The antibody Fv covered a largely helical surface of a DUF86 domain-containing protein from Methanoregulaceae, where charged side chains lay among small and nonpolar ones. All structures and outcomes described here were computed from models of the interface, and none was measured.

Target sequence: MSEKRAYALFLYDMACAVDKILEYTKSLSRQNLLENELVKDAILRNIQVLGDAAKKVPPEFIASHQEIDWKGIAGLRDIITHQYFRVDWNILWTTIQEDLPPLSSTLHSLLERSLADDNGRSV

Starting binder: VH: EVQLVQSGAEVKKPGESLKISCKGSGYTFTDYWIGWVRQMPGKGLEWMGLIYPDTSYTEYSPSFQGQVTISADKSITTAYLQWSSLKASDTAMYYCAREDPYDSTGLDSWGQGTLVTVSS VL: DIVMTQTPLSSPVTLGQPASISCRSSQSLLKTIGINYLSWLQQRPGQPPRLLIYEASKRFSGVPDRFSGSGAGTDFTLKISRVEAEDVGVYYCMQNLLYPFTFGGGTKVEIK

A model of the two together, with the target as the first chain:
């Protein structure tokens, strides 16, 4: 089994989680989000998926791709796991609006390069 | 208790080789990165690079790339900093420090330092 | 590389009086969920550095509450509310956002 292929699957899981959060919030205002418990729960679940996938990425990839805030993503997941009711939704709203779109773009770019540059192995 | 214990002080001449060590204990050695920091006499701190002991992956500061070799032996929970040919300008205190790659604390535990003196 | 600029270079302080140290980074250290990747280290005479503050404002385990950190983005402050004799030493800010990690030039705190 190719290690690079399993590697790309974690990046893919991260990208999917980010894209879902962006989709769920694209038509919402901050006020709409703060009043919508269903969307909040959906966001928190996908943040957990994002963080879990990020922690499976090898540390050497993390060190060589500093454009991604790996520690922040892992920290976000830990907050949700241990401090669910302490989430500051104003800060999280800002993260969704300002940080997640470039993260999505970066993840998709890395996936394209990983599949093209490393060899595109099927397995 | 987390501890990083470094090898003792060294007095060397220019051109000699040297390998200093940093032994970790009280934690799972392969879960953390080990960084090296130089402090020249009377000066501040300079990050030299790091190693991930589980895979021996290394990252060097551009200022130190090609000047030193960072290595580790995870079977004895020890990291190393090595020069193939010392210069007088290598005279400094050298610290190892631990980093959690998934935590925001940075360098959360430090060794006691190894003084390296290089004089002709 | 992120440049860290620290002021003052020296801070002579009367015992029991406050001290304040400033640190400025060449780019924002603020990232995901409001995390600032800024640490403060203390180096007592003849000792290795030790971690005091991380995430700009969080005290590390075992650090007395007279030490506090504040600031965000590019401007950060370490305060010692009442300087004690054991606080003599050099204080460094450090960014841990990007490799290579970089340090401020240091601030020497001494009793006058």
């Amino acid at each position: 089994m190719s290690e690079k292929r399993a590697y790309a699957l974690f990046l893919y899981d991260m990208a999917c989680a980010v894209d879902k959060i962006l989709e769920y919030t694209k038509s919402l205002s901050r006020q709409n989000l703060l009043e919508n418990e269903l969307v909040k729960d959906a966001i928190l679940r996908n943040i957990q998926v994002l963080g879990d996938a990020a922690k499976k990425v090898p540390p050497e990839f993390i060190a060589s791709h500093q454009e991604i805030d790996w520690k922040g993503i892992a920290g976000l997941r830990d907050i949700i796991t241990h401090q669910y009711f302490r989430v500051d939704w104003n800060i999280l709203w800002t993260t969704i609006q300002e940080d997640l779109p470039p993260l999505s773009s970066t993840l998709h770019s890395l996936l394209e390069r990983s599949l093209a540059d490393d060899n595109g192995r099927s397995v | 208790e987390v501890q990083l214990v470094q090898s003792g002080a060294e007095v060397k001449k220019p051109g000699e080789s040297l390998k200093i060590s940093c032994k970790g204990s009280g934690y799972t050695f392969t879960d953390y990165w080990i960084g090296w920091v130089r402090q020249m006499p009377g000066k501040g701190l300079e990050w030299m690079g790091l190693i991930y002991p589980d895979t021996s992956y290394t990252e060097y500061s551009p200022s130190f790339q090609g000047q030193v070799t960072i290595s580790a032996d995870k079977s004895i929970t020890t990291a190393y900093l090595q020069w193939s040919s010392l210069k007088a300008s290598d005279t400094a205190m050298y610290y190892c420090a631990r980093e959690d790659p998934y935590d925001s604390t940075g360098l959360d535990s430090w060794g006691q330092g190894t003084l390296v003196t290089v004089s002709s | 590389d992120i440049v860290m600029t620290q002021t003052p270079l020296s801070s002579p302080v009367t015992l029991g009086q406050p001290a304040s140290i400033s640190c400025r980074s060449s780019q924002s250290l603020l990232k995901t969920i409001g995390i600032n990747y800024l640490s403060w280290l203390q180096q007592r005479p003849g000792q290795p550095p030790r971690l005091l503050i991380y995430e700009a404002s969080k005290r590390f385990s075992g650090v007395p509450d007279r030490f506090s950190g504040s600031g965000a983005g590019t401007d950060f402050t370490l305060k010692i509310s009442r300087v004690e004799a054991e606080d003599v030493g050099v204080y460094y800010c450090m960014q841990n956002l990007l490799y290579p990690f970089t340090f401020g030039g240091g601030t020497k705190v001494e009793i006058k």

Heavy- and light-chain residues carry the prefixes H: and L:, and unprefixed residues belong to the target. Numbering is sequential along each chain. Each design was compared with its parent sequence, the best obtained up to that point.

## Design 1

H:tyrosine 57 to phenylalanine was paired with L:asparagine 96 to leucine. The tyrosine, in CDR-H2, had rested against Glu60 and Ala63, while the CDR-L3 asparagine had no persistent target contact. The predicted verdict on the pair was essentially unchanged binding, and neither swap was kept. H:Phe57 retained both contacts and L:Leu96 gained none, suggesting that the hydroxyl contributed little.

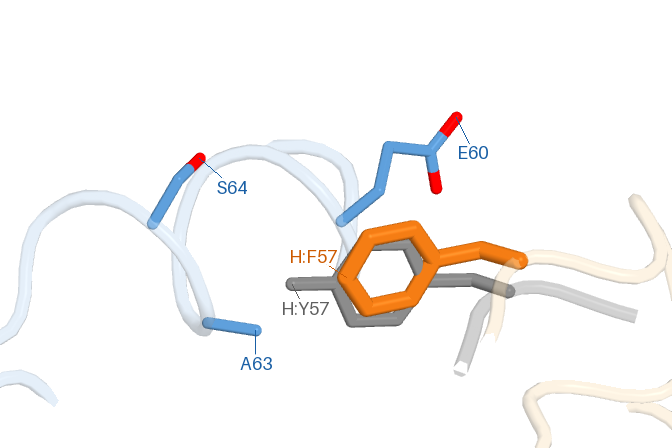
H:tyrosine 57 to phenylalanine near Glu60 and Ala63, with the old side chain gray, the new one orange and target residues blue. Dashes in these pictures mark polar contacts in a single prediction; the text counts only contacts that most of the models share.

## Design 2

L:isoleucine 33 to leucine altered a CDR-L1 residue that touched Gly75 and Leu76 and made a backbone hydrogen bond to Thr95. Modelled binding strength seemed level with the parent sequence, which was retained. Leucine lay against Gly72, Leu76 and Thr95 without that bond, apparently offering comparable nonpolar contact.

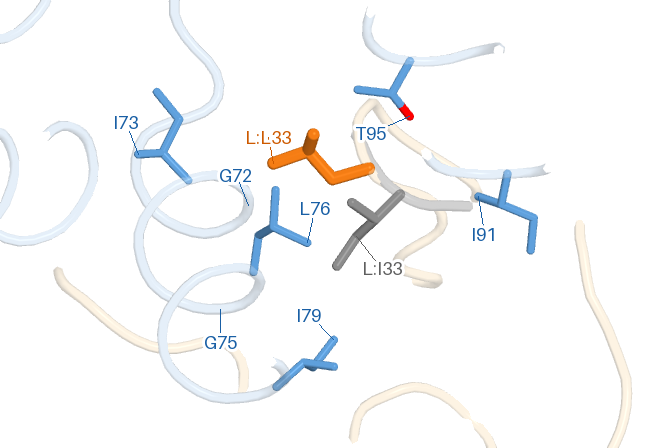
L:isoleucine 33 to leucine near Gly72, Leu76 and Thr95.

## Design 3

H:tyrosine 102 to histidine replaced a CDR-H3 ring that contacted Lys55 and Ile62 and hydrogen-bonded to the Val57 backbone. Taken alone, this variant was predicted to bind far less tightly and was dropped. No reliable bound arrangement emerged; the smaller, more polar ring may have suited Ile62 and the aliphatic part of Lys55 poorly.

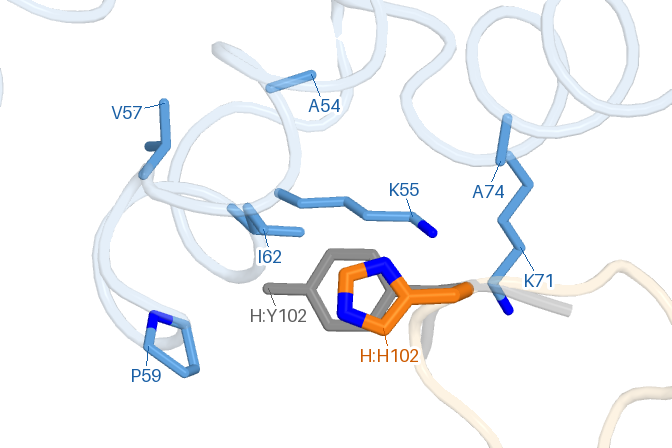
H:tyrosine 102 to histidine near Lys55, Val57 and Ile62.

## Design 4

L:tyrosine 99 to valine changed a CDR-L3 residue that lay against Ala63 and Gln66, with a backbone hydrogen bond to the latter. Bearing this swap, the binder was expected to bind less strongly, so the parent sequence stood. Its placement became uncertain, perhaps because short, branched valine could not cover the same surface.

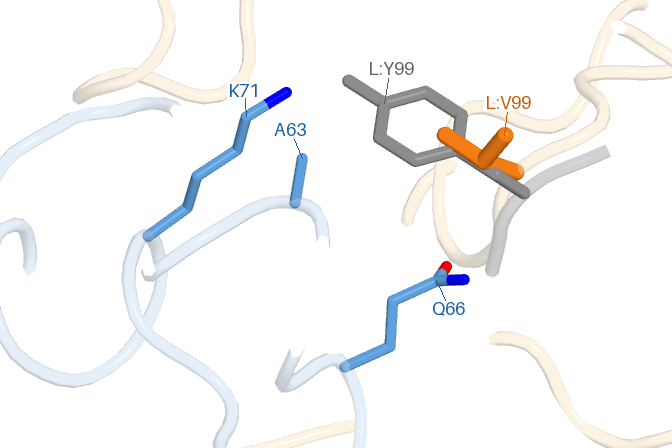
L:tyrosine 99 to valine near Ala63 and Gln66.

## Design 5

L:isoleucine 33 to phenylalanine enlarged the residue contacting Gly75, Leu76 and Thr95. The computed verdict was improved binding, and the swap was carried forward.

Phenylalanine reached Asp69, Gly72, Ile73, Leu76, Thr95 and Asp99, and its backbone hydrogen-bonded to Asp99. L:Lys31 gained a bond to the Gln66 backbone, although L:Thr32 left Gly72 and both it and L:Tyr99 lost backbone bonds. The broad ring probably filled the space between the target helices well enough to outweigh these losses.

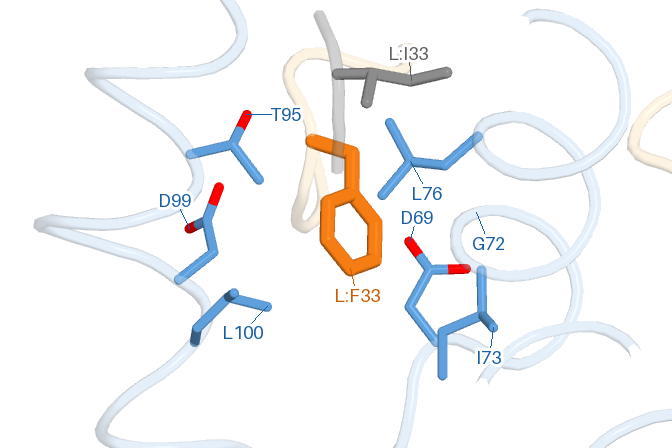
L:isoleucine 33 to phenylalanine near Ile73, Leu76, Thr95 and Asp99.

## Design 6

H:aspartate 103 to tryptophan altered a CDR-H3 residue that only grazed Lys71. Predicted binding strength was far lower than for the parent sequence, and aspartate stayed. The complex could not be modelled with confidence. Crowding by the indole or loss of negative charge near Lys71 could have been responsible.

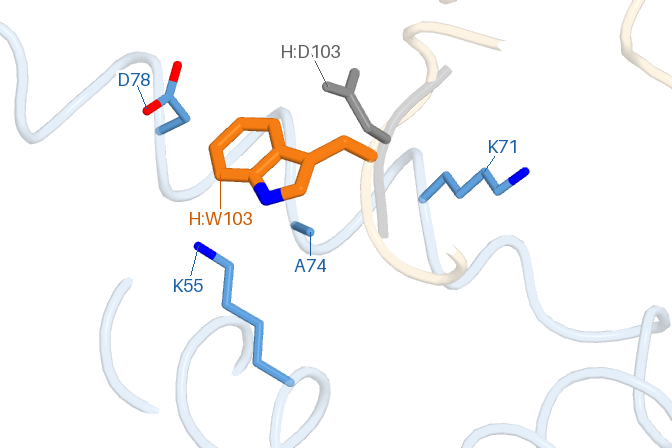
H:aspartate 103 to tryptophan near Lys55, Lys71 and Asp78.

## Design 7

H:tyrosine 102 to phenylalanine accompanied L:phenylalanine 33 to leucine. The former had engaged Lys55, Val57 and Ile62, and the latter the patch around Ile73 and Thr95. Taken together, the swaps were predicted to loosen binding and were discarded. H:Phe102 touched Lys55, Ile62 and Ala74 but lacked the Val57 hydrogen bond, while L:Leu33 reached only Leu76. Either loss could have mattered.

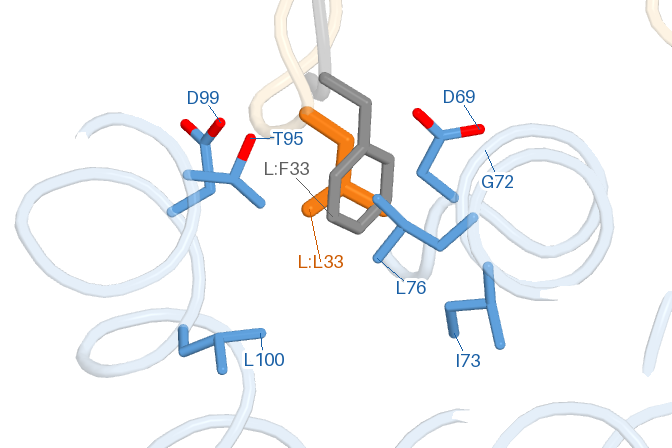
L:phenylalanine 33 to leucine near Ile73, Leu76 and Thr95.

## Design 8

H:tyrosine 102 to isoleucine put an aliphatic side chain where the phenol had met Lys55, Val57 and Ile62. With this swap, the binder was computed to bind far less strongly, and tyrosine remained. No dependable binding orientation was found. Branching next to the backbone may have fitted this loop position badly.

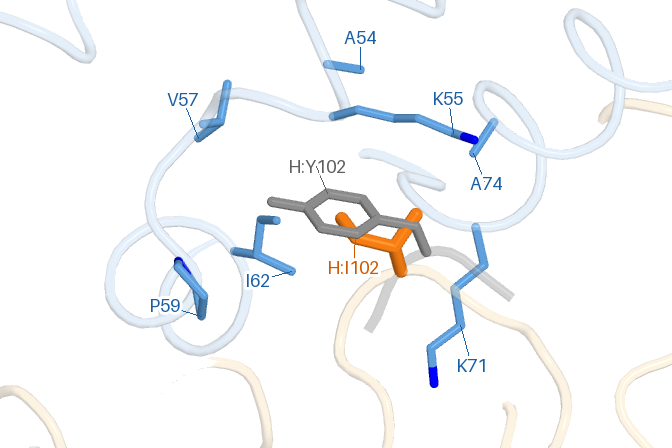
H:tyrosine 102 to isoleucine near Lys55, Val57 and Ile62.

## Design 9

L:lysine 31 to glycine changed a CDR-L1 residue that touched Asp69 and hydrogen-bonded to the Gln66 backbone. The modelled verdict was improved binding, and this became the parent sequence.

Glycine scarcely reached Asp69, but its neighbours adjusted. L:Thr32 settled against Asp69 and bonded to it through backbone instead of side chain, L:Ile35 met Ile79, and L:Phe33 gave up its Asp69 contact and Asp99 bond. Glycine's flexibility may have let the loop seat more comfortably.

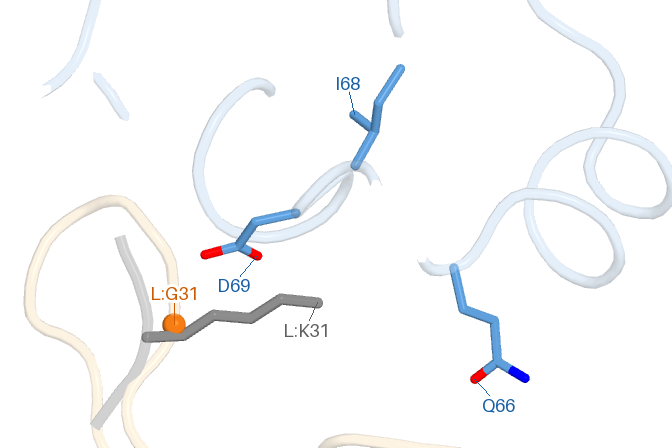
L:lysine 31 to glycine near Gln66 and Asp69.

## Design 10

L:threonine 32 to valine exchanged a hydroxyl for a methyl in a residue that touched Asp69 and bonded to it through the backbone. Binding strength in the prediction seemed far lower than for the parent sequence, which was kept. Valine preserved both interactions, L:Phe33 regained Asp69, and L:Ile35 lost Ile79. These modest shifts did not explain so large a decline.

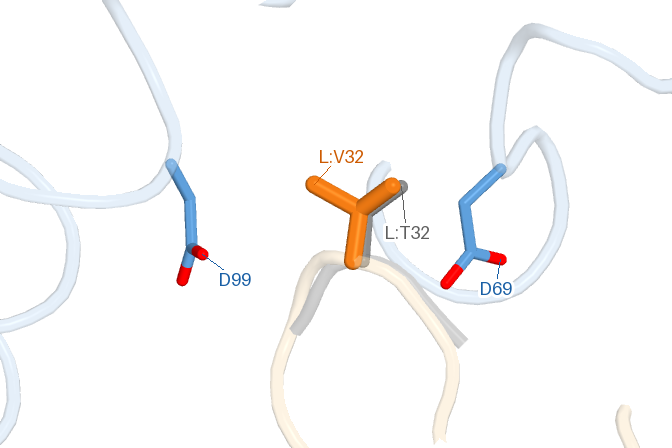
L:threonine 32 to valine near Asp69 and Asp99.

## Design 11

H:tyrosine 57 to arginine was combined with L:glycine 31 to histidine. The tyrosine had covered Glu60 and Ala63, and the glycine had brushed Asp69. This variant was expected to bind far less tightly and was set aside. Its docking was uncertain, despite the prospect of arginine pairing with Glu60. Lost aromatic contact or reduced loop freedom might have contributed, but the two could not be separated.

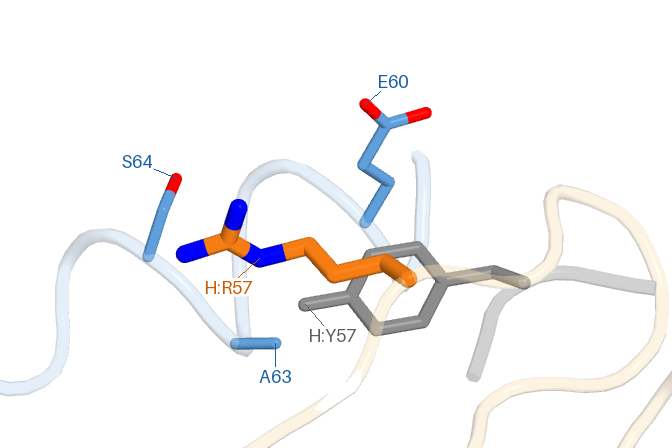
H:tyrosine 57 to arginine near Glu60 and Ala63.

## Design 12

H:tyrosine 102 to leucine replaced a residue now touching Lys55, Ile62 and Ala74 and hydrogen-bonding to the Lys55 and Val57 backbones. Bearing leucine, the binder had about the same predicted strength, and the parent sequence stood.

Leucine contacted Lys55 and Trp70, and L:Phe33 met Asp69. The tyrosine's hydrogen bonds, the salt bridge from H:Glu99 to Lys71 and the L:Ile35 contact with Ile79 disappeared. Suitably shaped nonpolar bulk could apparently stand in for tyrosine, whereas polar histidine and beta-branched isoleucine had not, albeit in earlier parent sequences.

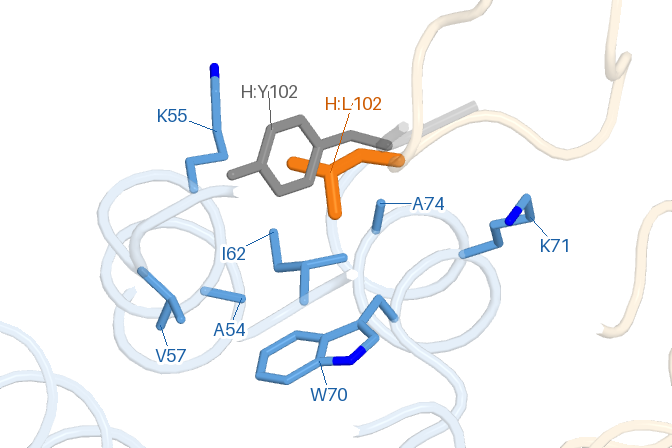
H:tyrosine 102 to leucine near Lys55, Ile62 and Trp70.

## Design 13

H:tryptophan 33 to phenylalanine, in CDR-H1, came with L:threonine 32 to isoleucine. The old residues had touched Pro59 and Asp69, respectively. The predicted verdict was improved binding, and both swaps were carried forward.

H:Phe33 contacted Pro59 and Ala63. L:Ile32 kept the Asp69 interactions and extended to Gly72, Ile73, Thr95 and Asp99. Nearby, H:Tyr102 traded Ala74 for Pro59, L:Phe33 traded Asp99 for Leu92, and L:Ile35 traded Ile79 for Gly72. Isoleucine may have supplied reach that valine lacked, although neither swap was tested alone.

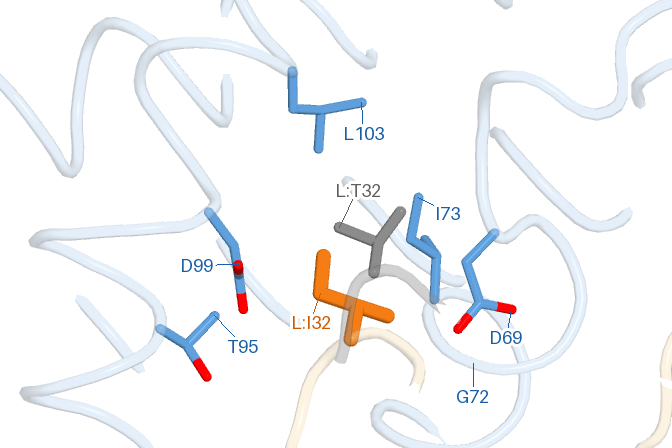
L:threonine 32 to isoleucine near Asp69, Ile73 and Thr95.

## Design 14

H:threonine 55 to tryptophan was paired with L:phenylalanine 33 to threonine. The CDR-H2 threonine had skimmed Glu60, while the phenylalanine had covered Gly72, Ile73, Leu76, Leu92 and Thr95. Computed binding strength fell far below that of the parent sequence, and both were dropped.

H:Trp55 reached Glu3 and Glu60, but L:Thr33 held only Leu76, L:Ile32 lost Ile73, and L:Ile35 lost Gly72. Poorer coverage of the nonpolar patch was a plausible cause, though the tryptophan could also have contributed.

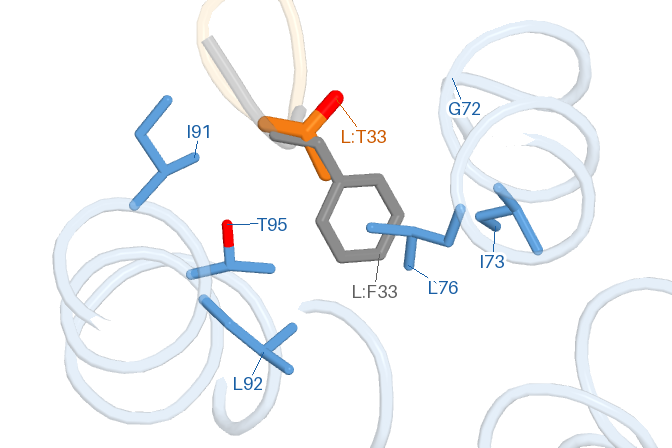
L:phenylalanine 33 to threonine near Ile73, Leu76 and Leu92.

## Design 15

L:phenylalanine 33 to leucine replaced the same ring, spanning Gly72, Ile73, Leu76, Leu92 and Thr95. Taken alone, this variant was predicted to bind about as tightly as the parent sequence, which was retained. Leucine touched only Leu76 but made a backbone hydrogen bond to Thr95, while L:Ile32 lost Thr95 and L:Ile35 lost Gly72. The new bond and continued coverage of Ile73 by L:Ile32 may have compensated.

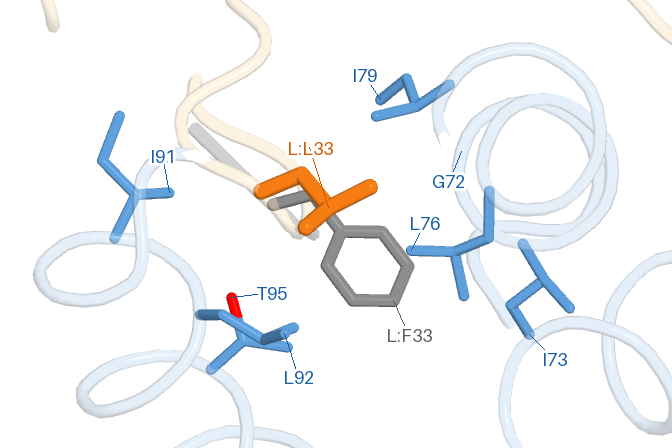
L:phenylalanine 33 to leucine near Leu76, Leu92 and Thr95.

## Design 16

L:glycine 31 to asparagine accompanied L:tyrosine 99 to asparagine. The glycine had hardly met Asp69, and the tyrosine had rested on Ala63 and Gln66. Bearing both swaps, the binder was expected to bind far less strongly, and neither was kept.

L:Asn31 touched and hydrogen-bonded to Asp69, while L:Asn99 kept the Gln66 interactions but lost Ala63. L:Ile32 also lost Thr95, and L:Ile35 lost Gly72. The added bond apparently did not offset reduced packing or loop freedom, although each swap's share was unresolved.

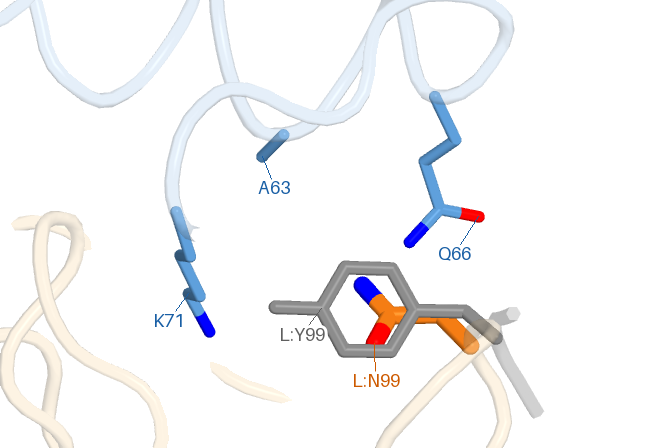
L:tyrosine 99 to asparagine near Ala63 and Gln66.

## Overall result and target preferences

Design 13 was the best overall, with a confidently modelled interface and far better predicted binding than the start. It carried H:Phe33, L:Gly31, L:Ile32 and L:Phe33.

Final binder: VH: EVQLVQSGAEVKKPGESLKISCKGSGYTFTDYFIGWVRQMPGKGLEWMGLIYPDTSYTEYSPSFQGQVTISADKSITTAYLQWSSLKASDTAMYYCAREDPYDSTGLDSWGQGTLVTVSS VL: DIVMTQTPLSSPVTLGQPASISCRSSQSLLGIFGINYLSWLQQRPGQPPRLLIYEASKRFSGVPDRFSGSGAGTDFTLKISRVEAEDVGVYYCMQNLLYPFTFGGGTKVEIK

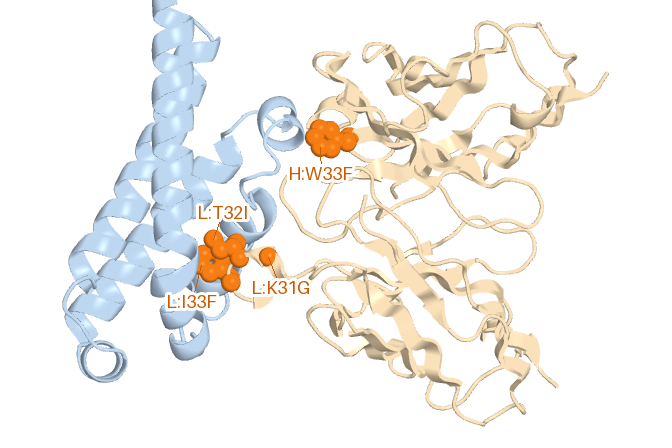
The whole final complex, with the target pale blue, the binder pale orange and side chains differing from the start as orange spheres.

The predictions favored nonpolar bulk from CDR-L1 over Gly72, Ile73, Leu76 and Thr95, preceded by a flexible L:Gly31. L:Phe33 surpassed isoleucine, though leucine matched it in a parent sequence containing L:Ile32. That isoleucine was favored jointly with H:Phe33, which covered Pro59 and Ala63.

The remaining interface rested on H:Tyr102 against Lys55 and Ile62, with leucine tolerated there, and on L:Tyr99 over Ala63 and Gln66. H:Glu99 paired with Lys71 and L:Tyr37 hydrogen-bonded to Asp69, but neither was varied. The predictions disfavored H:His102, H:Ile102, H:Trp103, L:Val32 and L:Val99, as well as the combinations that replaced L:Gly31 or put small polar residues in place of the light-chain rings.